Minibinder variants against a Bacillales cytoplasmic protein

Target, a cytoplasmic protein from Bacillales: MEYNQQVKNRLRRIEGQLKGVLSMMEQGKDCRDVVTQLSAARSAIDRTMGVIVSSNLEQCVRESLQHGEPTEGLVQEAVQLLVKSR

Starting binder: SEEEEEEDNREAIESVLRAARLIATKKGISSKKKKPVLRLFKELLELLGSEEAAEEVEAMIEEQ

Modelled complex:
Amino acid sequence: MEYNQQVKNRLRRIEGQLKGVLSMMEQGKDCRDVVTQLSAARSAIDRTMGVIVSSNLEQCVRESLQHGEPTEGLVQEAVQLLVKSR
Amino acid sequence: SEEEEEEDNREAIESVLRAARLIATKKGISSKKKKPVLRLFKELLELLGSEEAAEEVEAMIEEQ
């Protein structure tokens, strides 16, 4: 599967966020501030996963419906893991 | 900002909406099977920051 540059750039931003959290820890920042920023990074990860799952969803559904496979199987599991695991 | 996130996610949101429409309009699949999938797509759109797209899918669910 080919991943576009926007998805990779999202991941690079998350990398920077995590590096920033480590810097806050080294500076002795309050734990609530650290957890808040870490939570922001987690949210960015969740949204990135949402984009990855969603980007080819139309094609996956179209192919599944043409072949008579239960669309709910694999697509539903992937989306449910993403949405419900939050 | 949710509007900025929706703009960044536009292609993904459109893919989910088109997928939802394919399922919603497919003949020979019962509403009992369509609705759970459409609800997951609605929740995915909410994760991507588009309440407008999520409401479009909700309307599809109600039409079943």

All structures and outcomes here are computed predictions, and none has been tested by experiment.

1. The binder changes are valine 16 to tryptophan and leucine 22 to glutamate, both in helix 1. Val16 rests against target Ser54 and Leu57, and Leu22 against target Val61 and Arg62. With these changes, the binder is predicted to bind far less tightly. It has no reliable placement, perhaps because tryptophan crowds the interface or glutamate puts charge beside a nonpolar patch.

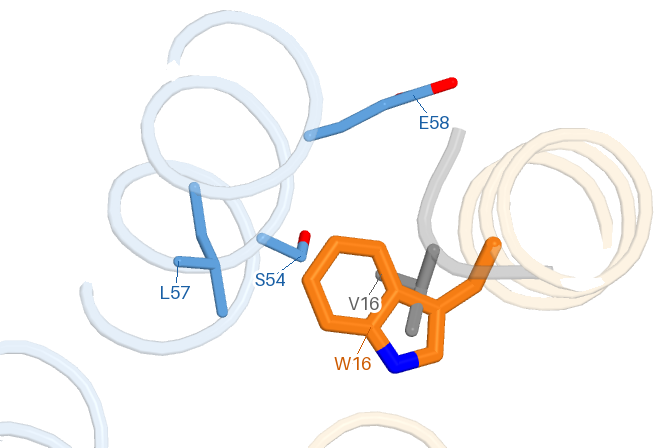
Valine 16 to tryptophan near target Ser54, Leu57 and Glu58, with the old side chain gray, the new one orange and target residues blue. Dashes in these pictures mark polar contacts in a single prediction; the description keeps to bonds found in a majority of the models.

2. This variant changes aspartate 8 to threonine, leucine 22 to tyrosine and, in helix 2, glutamate 43 to phenylalanine. Asp8 grazes target Gln6 and Arg10, Leu22 meets target Val61 and Arg62, and Glu43 meets target Val83. The variant is predicted to perform far worse than the parent sequence. Its contacts are uncertain, though either new ring may be too bulky.

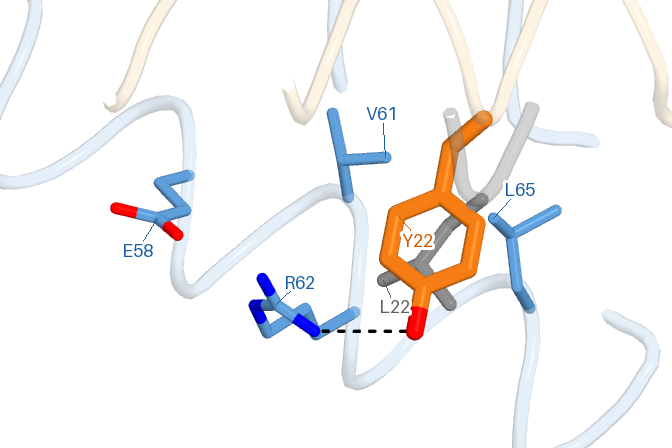
Leucine 22 to tyrosine near target Glu58, Val61, Arg62 and Leu65.

3. Aspartate 8 to arginine reverses a binder charge at the fringe of target Gln6 and Arg10. If we introduce it, predicted binding holds about steady, and the parent sequence stays. Arg8 settles against target Gln6 while binder Ala19 leaves target Glu58, possibly an even trade.

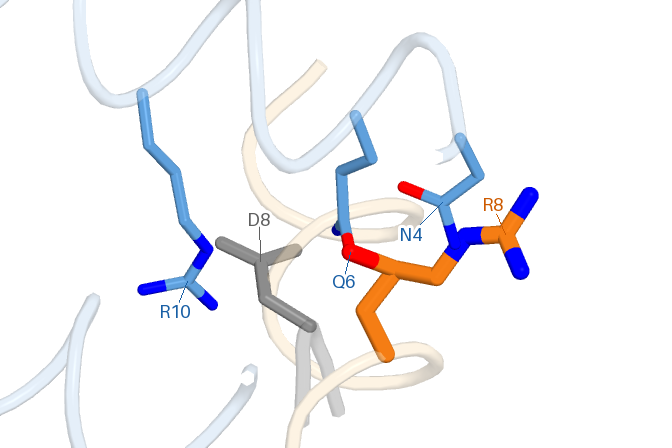
Aspartate 8 to arginine near target Asn4, Gln6 and Arg10.

4. The changes are alanine 12 to proline, valine 16 to alanine and valine 37 to threonine. Ala12 touches target Val51, Val16 touches target Ser54 and Leu57, and Val37 in helix 2 touches target Glu72. When these are modelled, the complex is destabilized. Pro12 adds target Ser54, but Ala16 only brushes it, Thr37 only brushes target Thr71, and binder Glu5 loses its salt bridge to target Arg47. Thinner packing may be the cost.

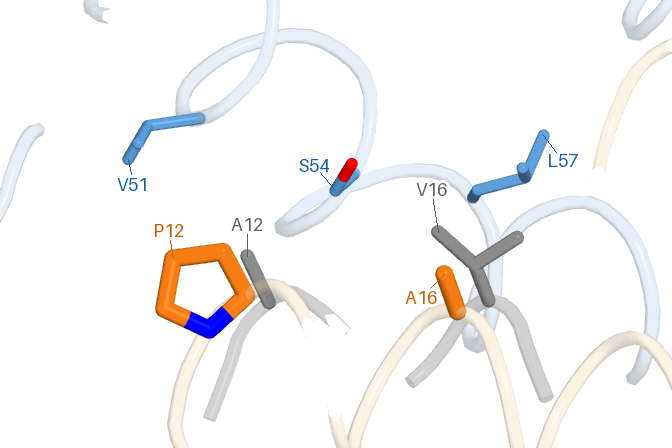
Alanine 12 to proline and valine 16 to alanine near target Val51, Ser54 and Leu57.

5. Helix 2 takes glutamate 43 to arginine, leucine 44 to alanine and leucine 47 to lysine. Glu43 contacts target Val83, Leu44 target Ser54 and Val79, and Leu47 target Leu82 and Arg86. Modelled with the target, this variant is seemingly a weaker binder. No dependable arrangement emerges, plausibly because two leucines no longer cover a largely hydrophobic surface.

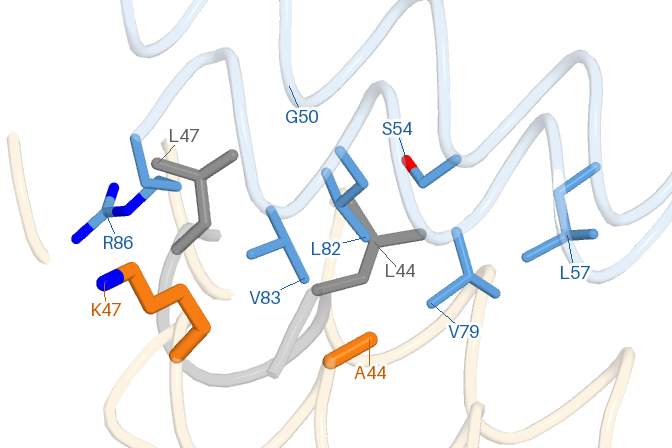
Leucine 44 to alanine and leucine 47 to lysine near target Ser54, Val79, Leu82 and Arg86.

6. This variant combines alanine 12 to proline, proline 36 to alanine and glutamate 43 to isoleucine. Ala12 lies against target Val51, Pro36 skims target Gln76, and Glu43 meets target Val83. The changes leave the predicted hold looser than that of the parent sequence. Pro12 touches target Ser54 instead, Ala36 has no lasting contact, Ile43 keeps target Val83, and binder Leu48 leaves target Gly50. No single change can be blamed from this variant.

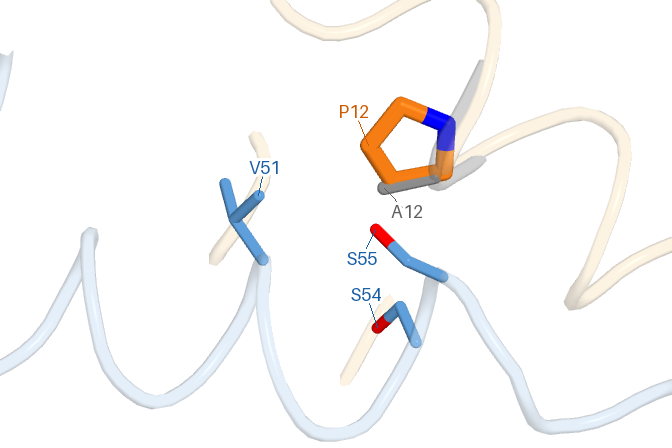
Alanine 12 to proline near target Val51, Ser54 and Ser55.

7. The changes are alanine 19 to methionine, leucine 22 to phenylalanine and leucine 47 to tyrosine. Ala19 nestles among target Leu57, Glu58 and Val61, Leu22 meets target Val61 and Arg62, and Leu47 meets target Leu82 and Arg86. With all three, the binder is expected to bind far less tightly. Its position is unresolved. Every replacement is larger, so crowding is a reasonable guess.

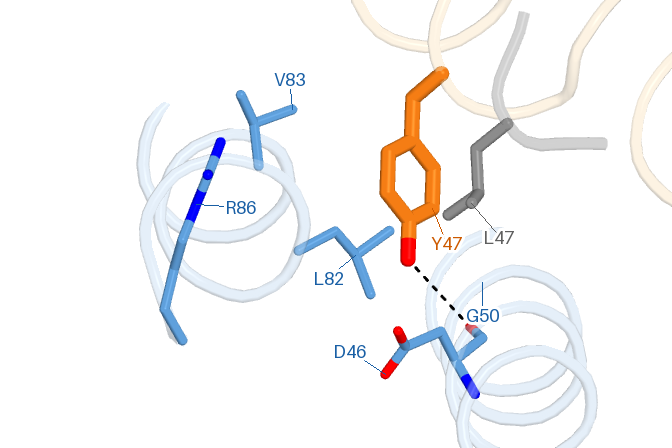
Leucine 47 to tyrosine near target Leu82, Val83 and Arg86.

8. Arginine 18 to glutamine alters a helix 1 residue that forms a salt bridge with target Glu58. The variant is predicted to perform about on par with the parent sequence, which stays. Gln18 still leans on target Glu58, while binder Ala12 and Ala19 lose target Val51 and Glu58, respectively. The charge pair seems dispensable.

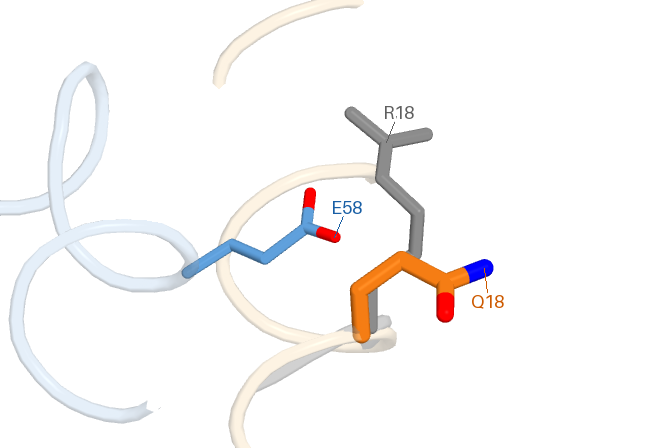
Arginine 18 to glutamine beside target Glu58.

9. This variant changes glutamate 5 to isoleucine, asparagine 9 to tyrosine and leucine 48 to alanine. Glu5 pairs with target Arg47, Asn9 hydrogen bonds to target Arg10, and Leu48 covers target Gly50 and Val51. If we introduce these, predicted binding is far looser. The binder cannot be placed with confidence, which could reflect lost polar contacts, lost leucine packing or both.

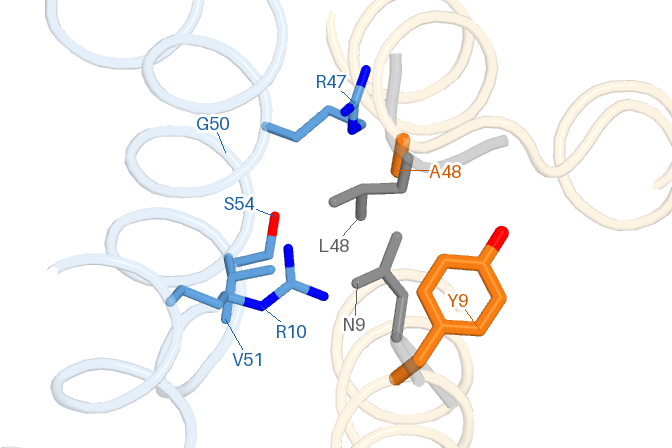
Leucine 48 to alanine and asparagine 9 to tyrosine, overlaid on the parent pose near target Arg10, Gly50 and Val51.

10. The changes are valine 37 to serine, glutamate 43 to isoleucine and glutamate 52 to serine. Val37 touches target Glu72, Glu43 touches target Val83, and Glu52 in helix 3 has no consistent target partner. When these are modelled, the complex is stabilized, and all three enter the parent sequence. Ser37 hydrogen bonds to target Thr71 and the backbone of target Glu72, Ile43 grazes target Val79, and Ser52 remains unengaged. The binder shifts: Glu11 gains target Val51 and a salt bridge to target Arg10, while Asn9 loses that arginine and Val16 loses target Leu57. The Ser37 bonds may explain the gain, but that change is not isolated here.

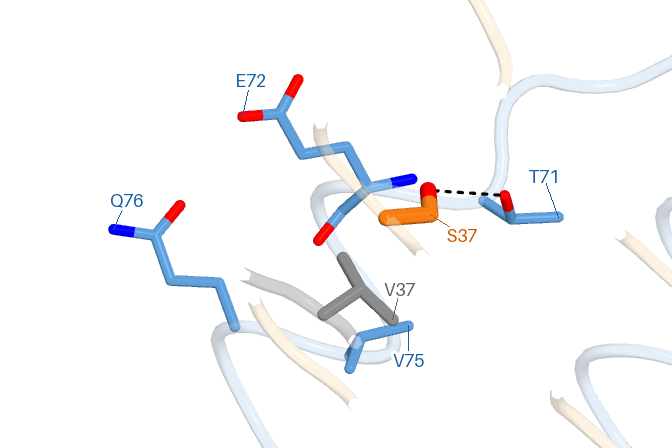
Valine 37 to serine near target Thr71, Glu72, Val75 and Gln76.

11. Proline 36 to alanine replaces a helix 2 ring that now rests on target Glu72. Modelled in the complex, this variant is seemingly a weaker binder. Ala36 makes no persistent contact, and helix 1 reverts to several of its starting contacts. The rigid ring probably helps maintain the shifted arrangement.

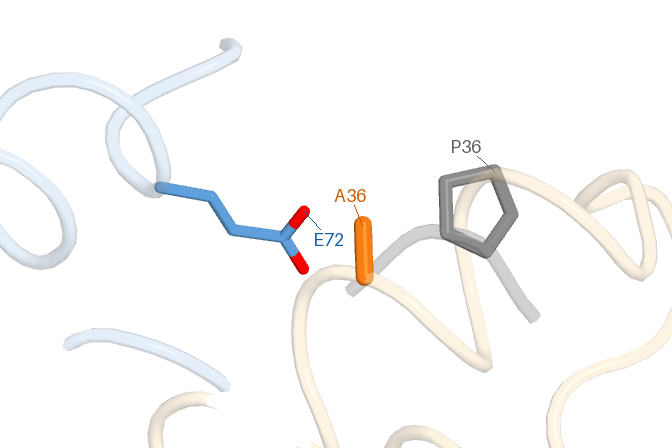
Proline 36 to alanine beside target Glu72.

12. Serine 37 to alanine removes the binder hydroxyl that bonds to target Thr71 and the backbone of target Glu72. The change leaves the predicted hold far looser. No trustworthy placement remains, suggesting that these hydrogen bonds anchor helix 2.

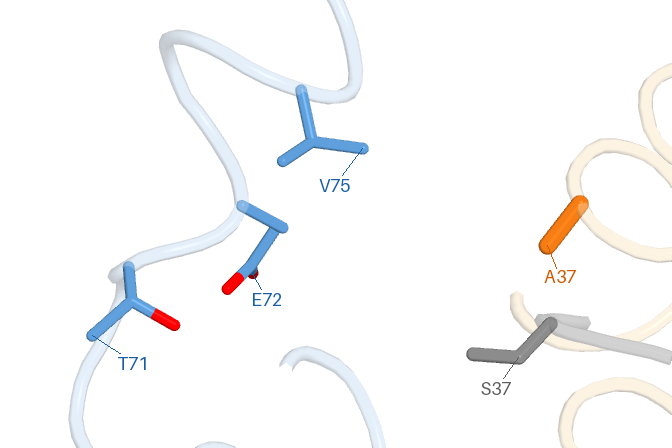
Serine 37 to alanine near target Thr71, Glu72 and Val75.

13. Serine 15 to threonine adds a methyl group in helix 1, where Ser15 touches target Ser54 and hydrogen bonds to target Glu58. With it, the binder is predicted to bind more tightly, and Thr15 joins the parent sequence. Thr15 fits against both residues without that hydrogen bond, while binder Leu44 gains target Ala78 and binder Ala19 loses target Val61. Filling space seems to matter more here than the polar bond.

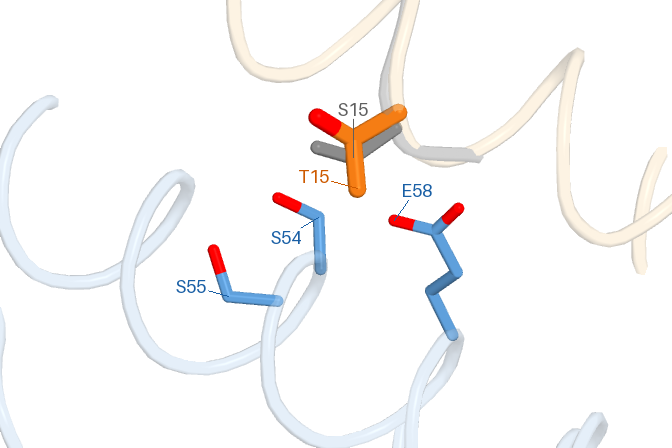
Serine 15 to threonine near target Ser54, Ser55 and Glu58.

14. This variant pairs alanine 12 to proline with leucine 47 to isoleucine. Ala12 touches target Val51, while Leu47 touches target Val83 and hydrogen bonds through its backbone to target Arg86. The variant is predicted to perform better than the parent sequence and replaces it. Pro12 spans target Gly50 and Val51, and Ile47 spans target Leu82 and Val83, although binder Leu44 leaves target Leu82. Broader nonpolar contact at either site may help. Pro12 also appears in two weaker variants, so its value may depend on context.

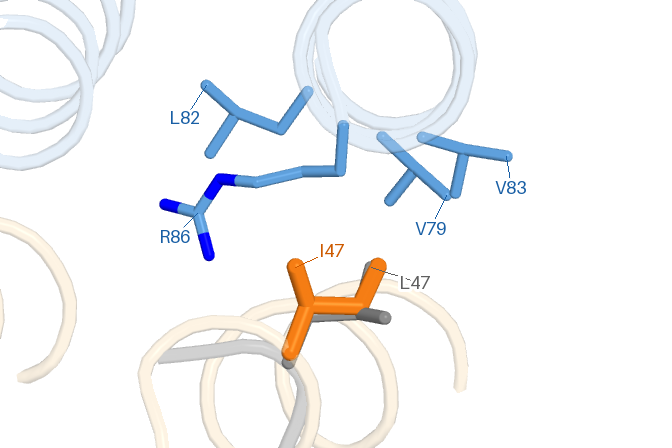
Leucine 47 to isoleucine near target Val79, Leu82, Val83 and Arg86.

15. Lysine 26 to serine shortens a binder loop residue that lies along target Leu65 and hydrogen bonds to its backbone. If we introduce it, predicted binding is far looser. Ser26 hardly reaches that leucine, though binder Ile29 now meets it. Lysine's length probably supplies both a nonpolar surface and a well-placed amine.

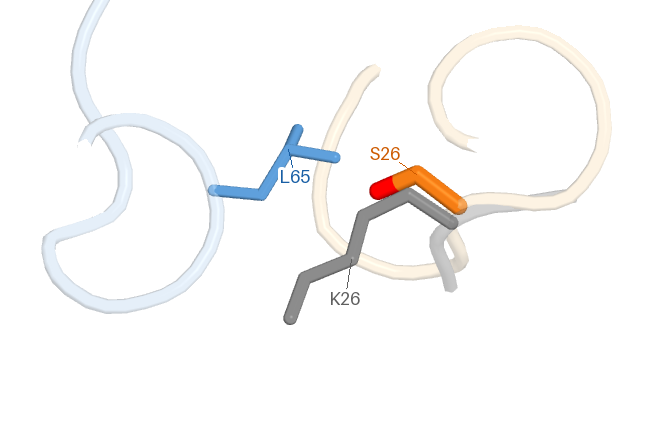
Lysine 26 to serine beside target Leu65.

16. The changes are isoleucine 23 to valine and leucine 40 to glycine. Ile23 in helix 1 contacts target Val61, Leu65 and Thr71, and Leu40 in helix 2 contacts target Glu72, Val75 and Gln76. When these are modelled, the complex is greatly destabilized, and its geometry is uncertain. Both changes remove hydrophobic bulk, and glycine may also weaken the helix.

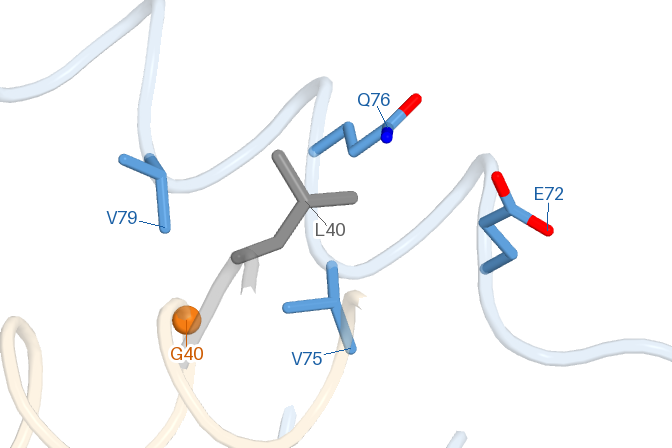
Leucine 40 to glycine near target Glu72, Val75, Gln76 and Val79.

17. This variant changes glutamate 11 to arginine, leucine 40 to tyrosine and isoleucine 47 to leucine. Glu11 now only skims target Gln6, Arg10 and Val51, Leu40 meets target Glu72, Val75 and Gln76, and Ile47 meets target Leu82 and Val83. Modelled with the target, it is seemingly a weaker binder. Tyr40 adds target Val79 and a hydrogen bond to target Gln76, Leu47 trades target Leu82 for Val79 and a backbone bond to Arg86, and Arg11 grazes target Gln6. Binder Lys26 loses its bond to target Leu65, which may matter, but the contacts do not clearly explain the result.

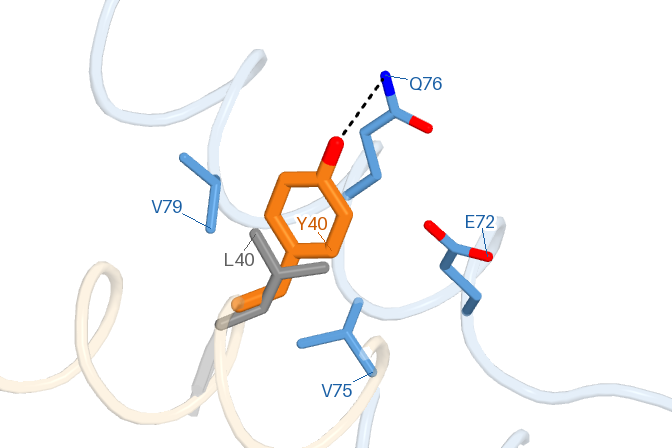
Leucine 40 to tyrosine near target Glu72, Val75, Gln76 and Val79.

The best design is variant 14, which carries Pro12, Thr15, Ser37, Ile43, Ile47 and Ser52. Its interface is confidently modelled, and it is predicted to bind far better than the starting binder.

Final binder: SEEEEEEDNREPIETVLRAARLIATKKGISSKKKKPSLRLFKILLEILGSESAAEEVEAMIEEQ

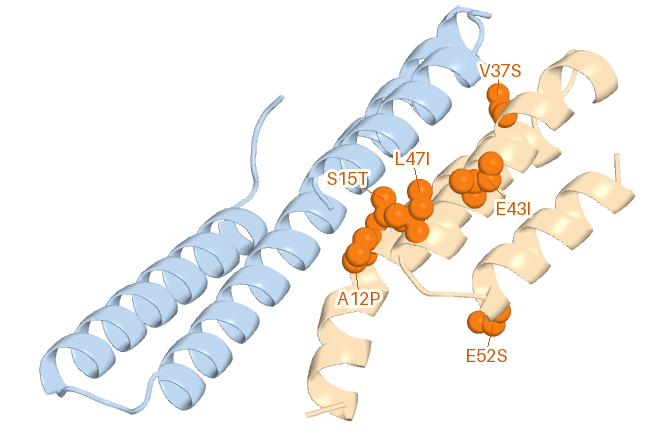
The whole final complex, with the target pale blue, the binder pale orange and side chains that differ from the start as orange spheres.

The predictions favor two binder helices laying modest, mostly nonpolar side chains on the target's helices. In helix 1, Pro12 covers target Gly50 and Val51, Thr15 and Val16 meet target Ser54, and Ile23 reaches target Val61 and Leu65. In helix 2, Leu40, Phe41, Leu44, Ile47 and Leu48 follow the target's hydrophobic strip from Val75 to Val83.

Single changes give the clearest preferences: serine at binder position 37 for hydrogen bonds to target Thr71 and Glu72, a long lysine at 26 for target Leu65, proline at 36, and threonine over serine at 15. Binder Asp8 and Arg18 end up in salt bridges with target Arg47 and Glu58, but changing either in the starting binder makes little predicted difference.

The predictions disfavor trimming binder Lys26, Pro36 or Ser37. Less certainly, because the changes come in groups, they also disfavor bulky replacements at 16, 19, 22 and 47, charge at 22 or 47, and cutting the leucines at 40, 44 and 48 down to alanine or glycine.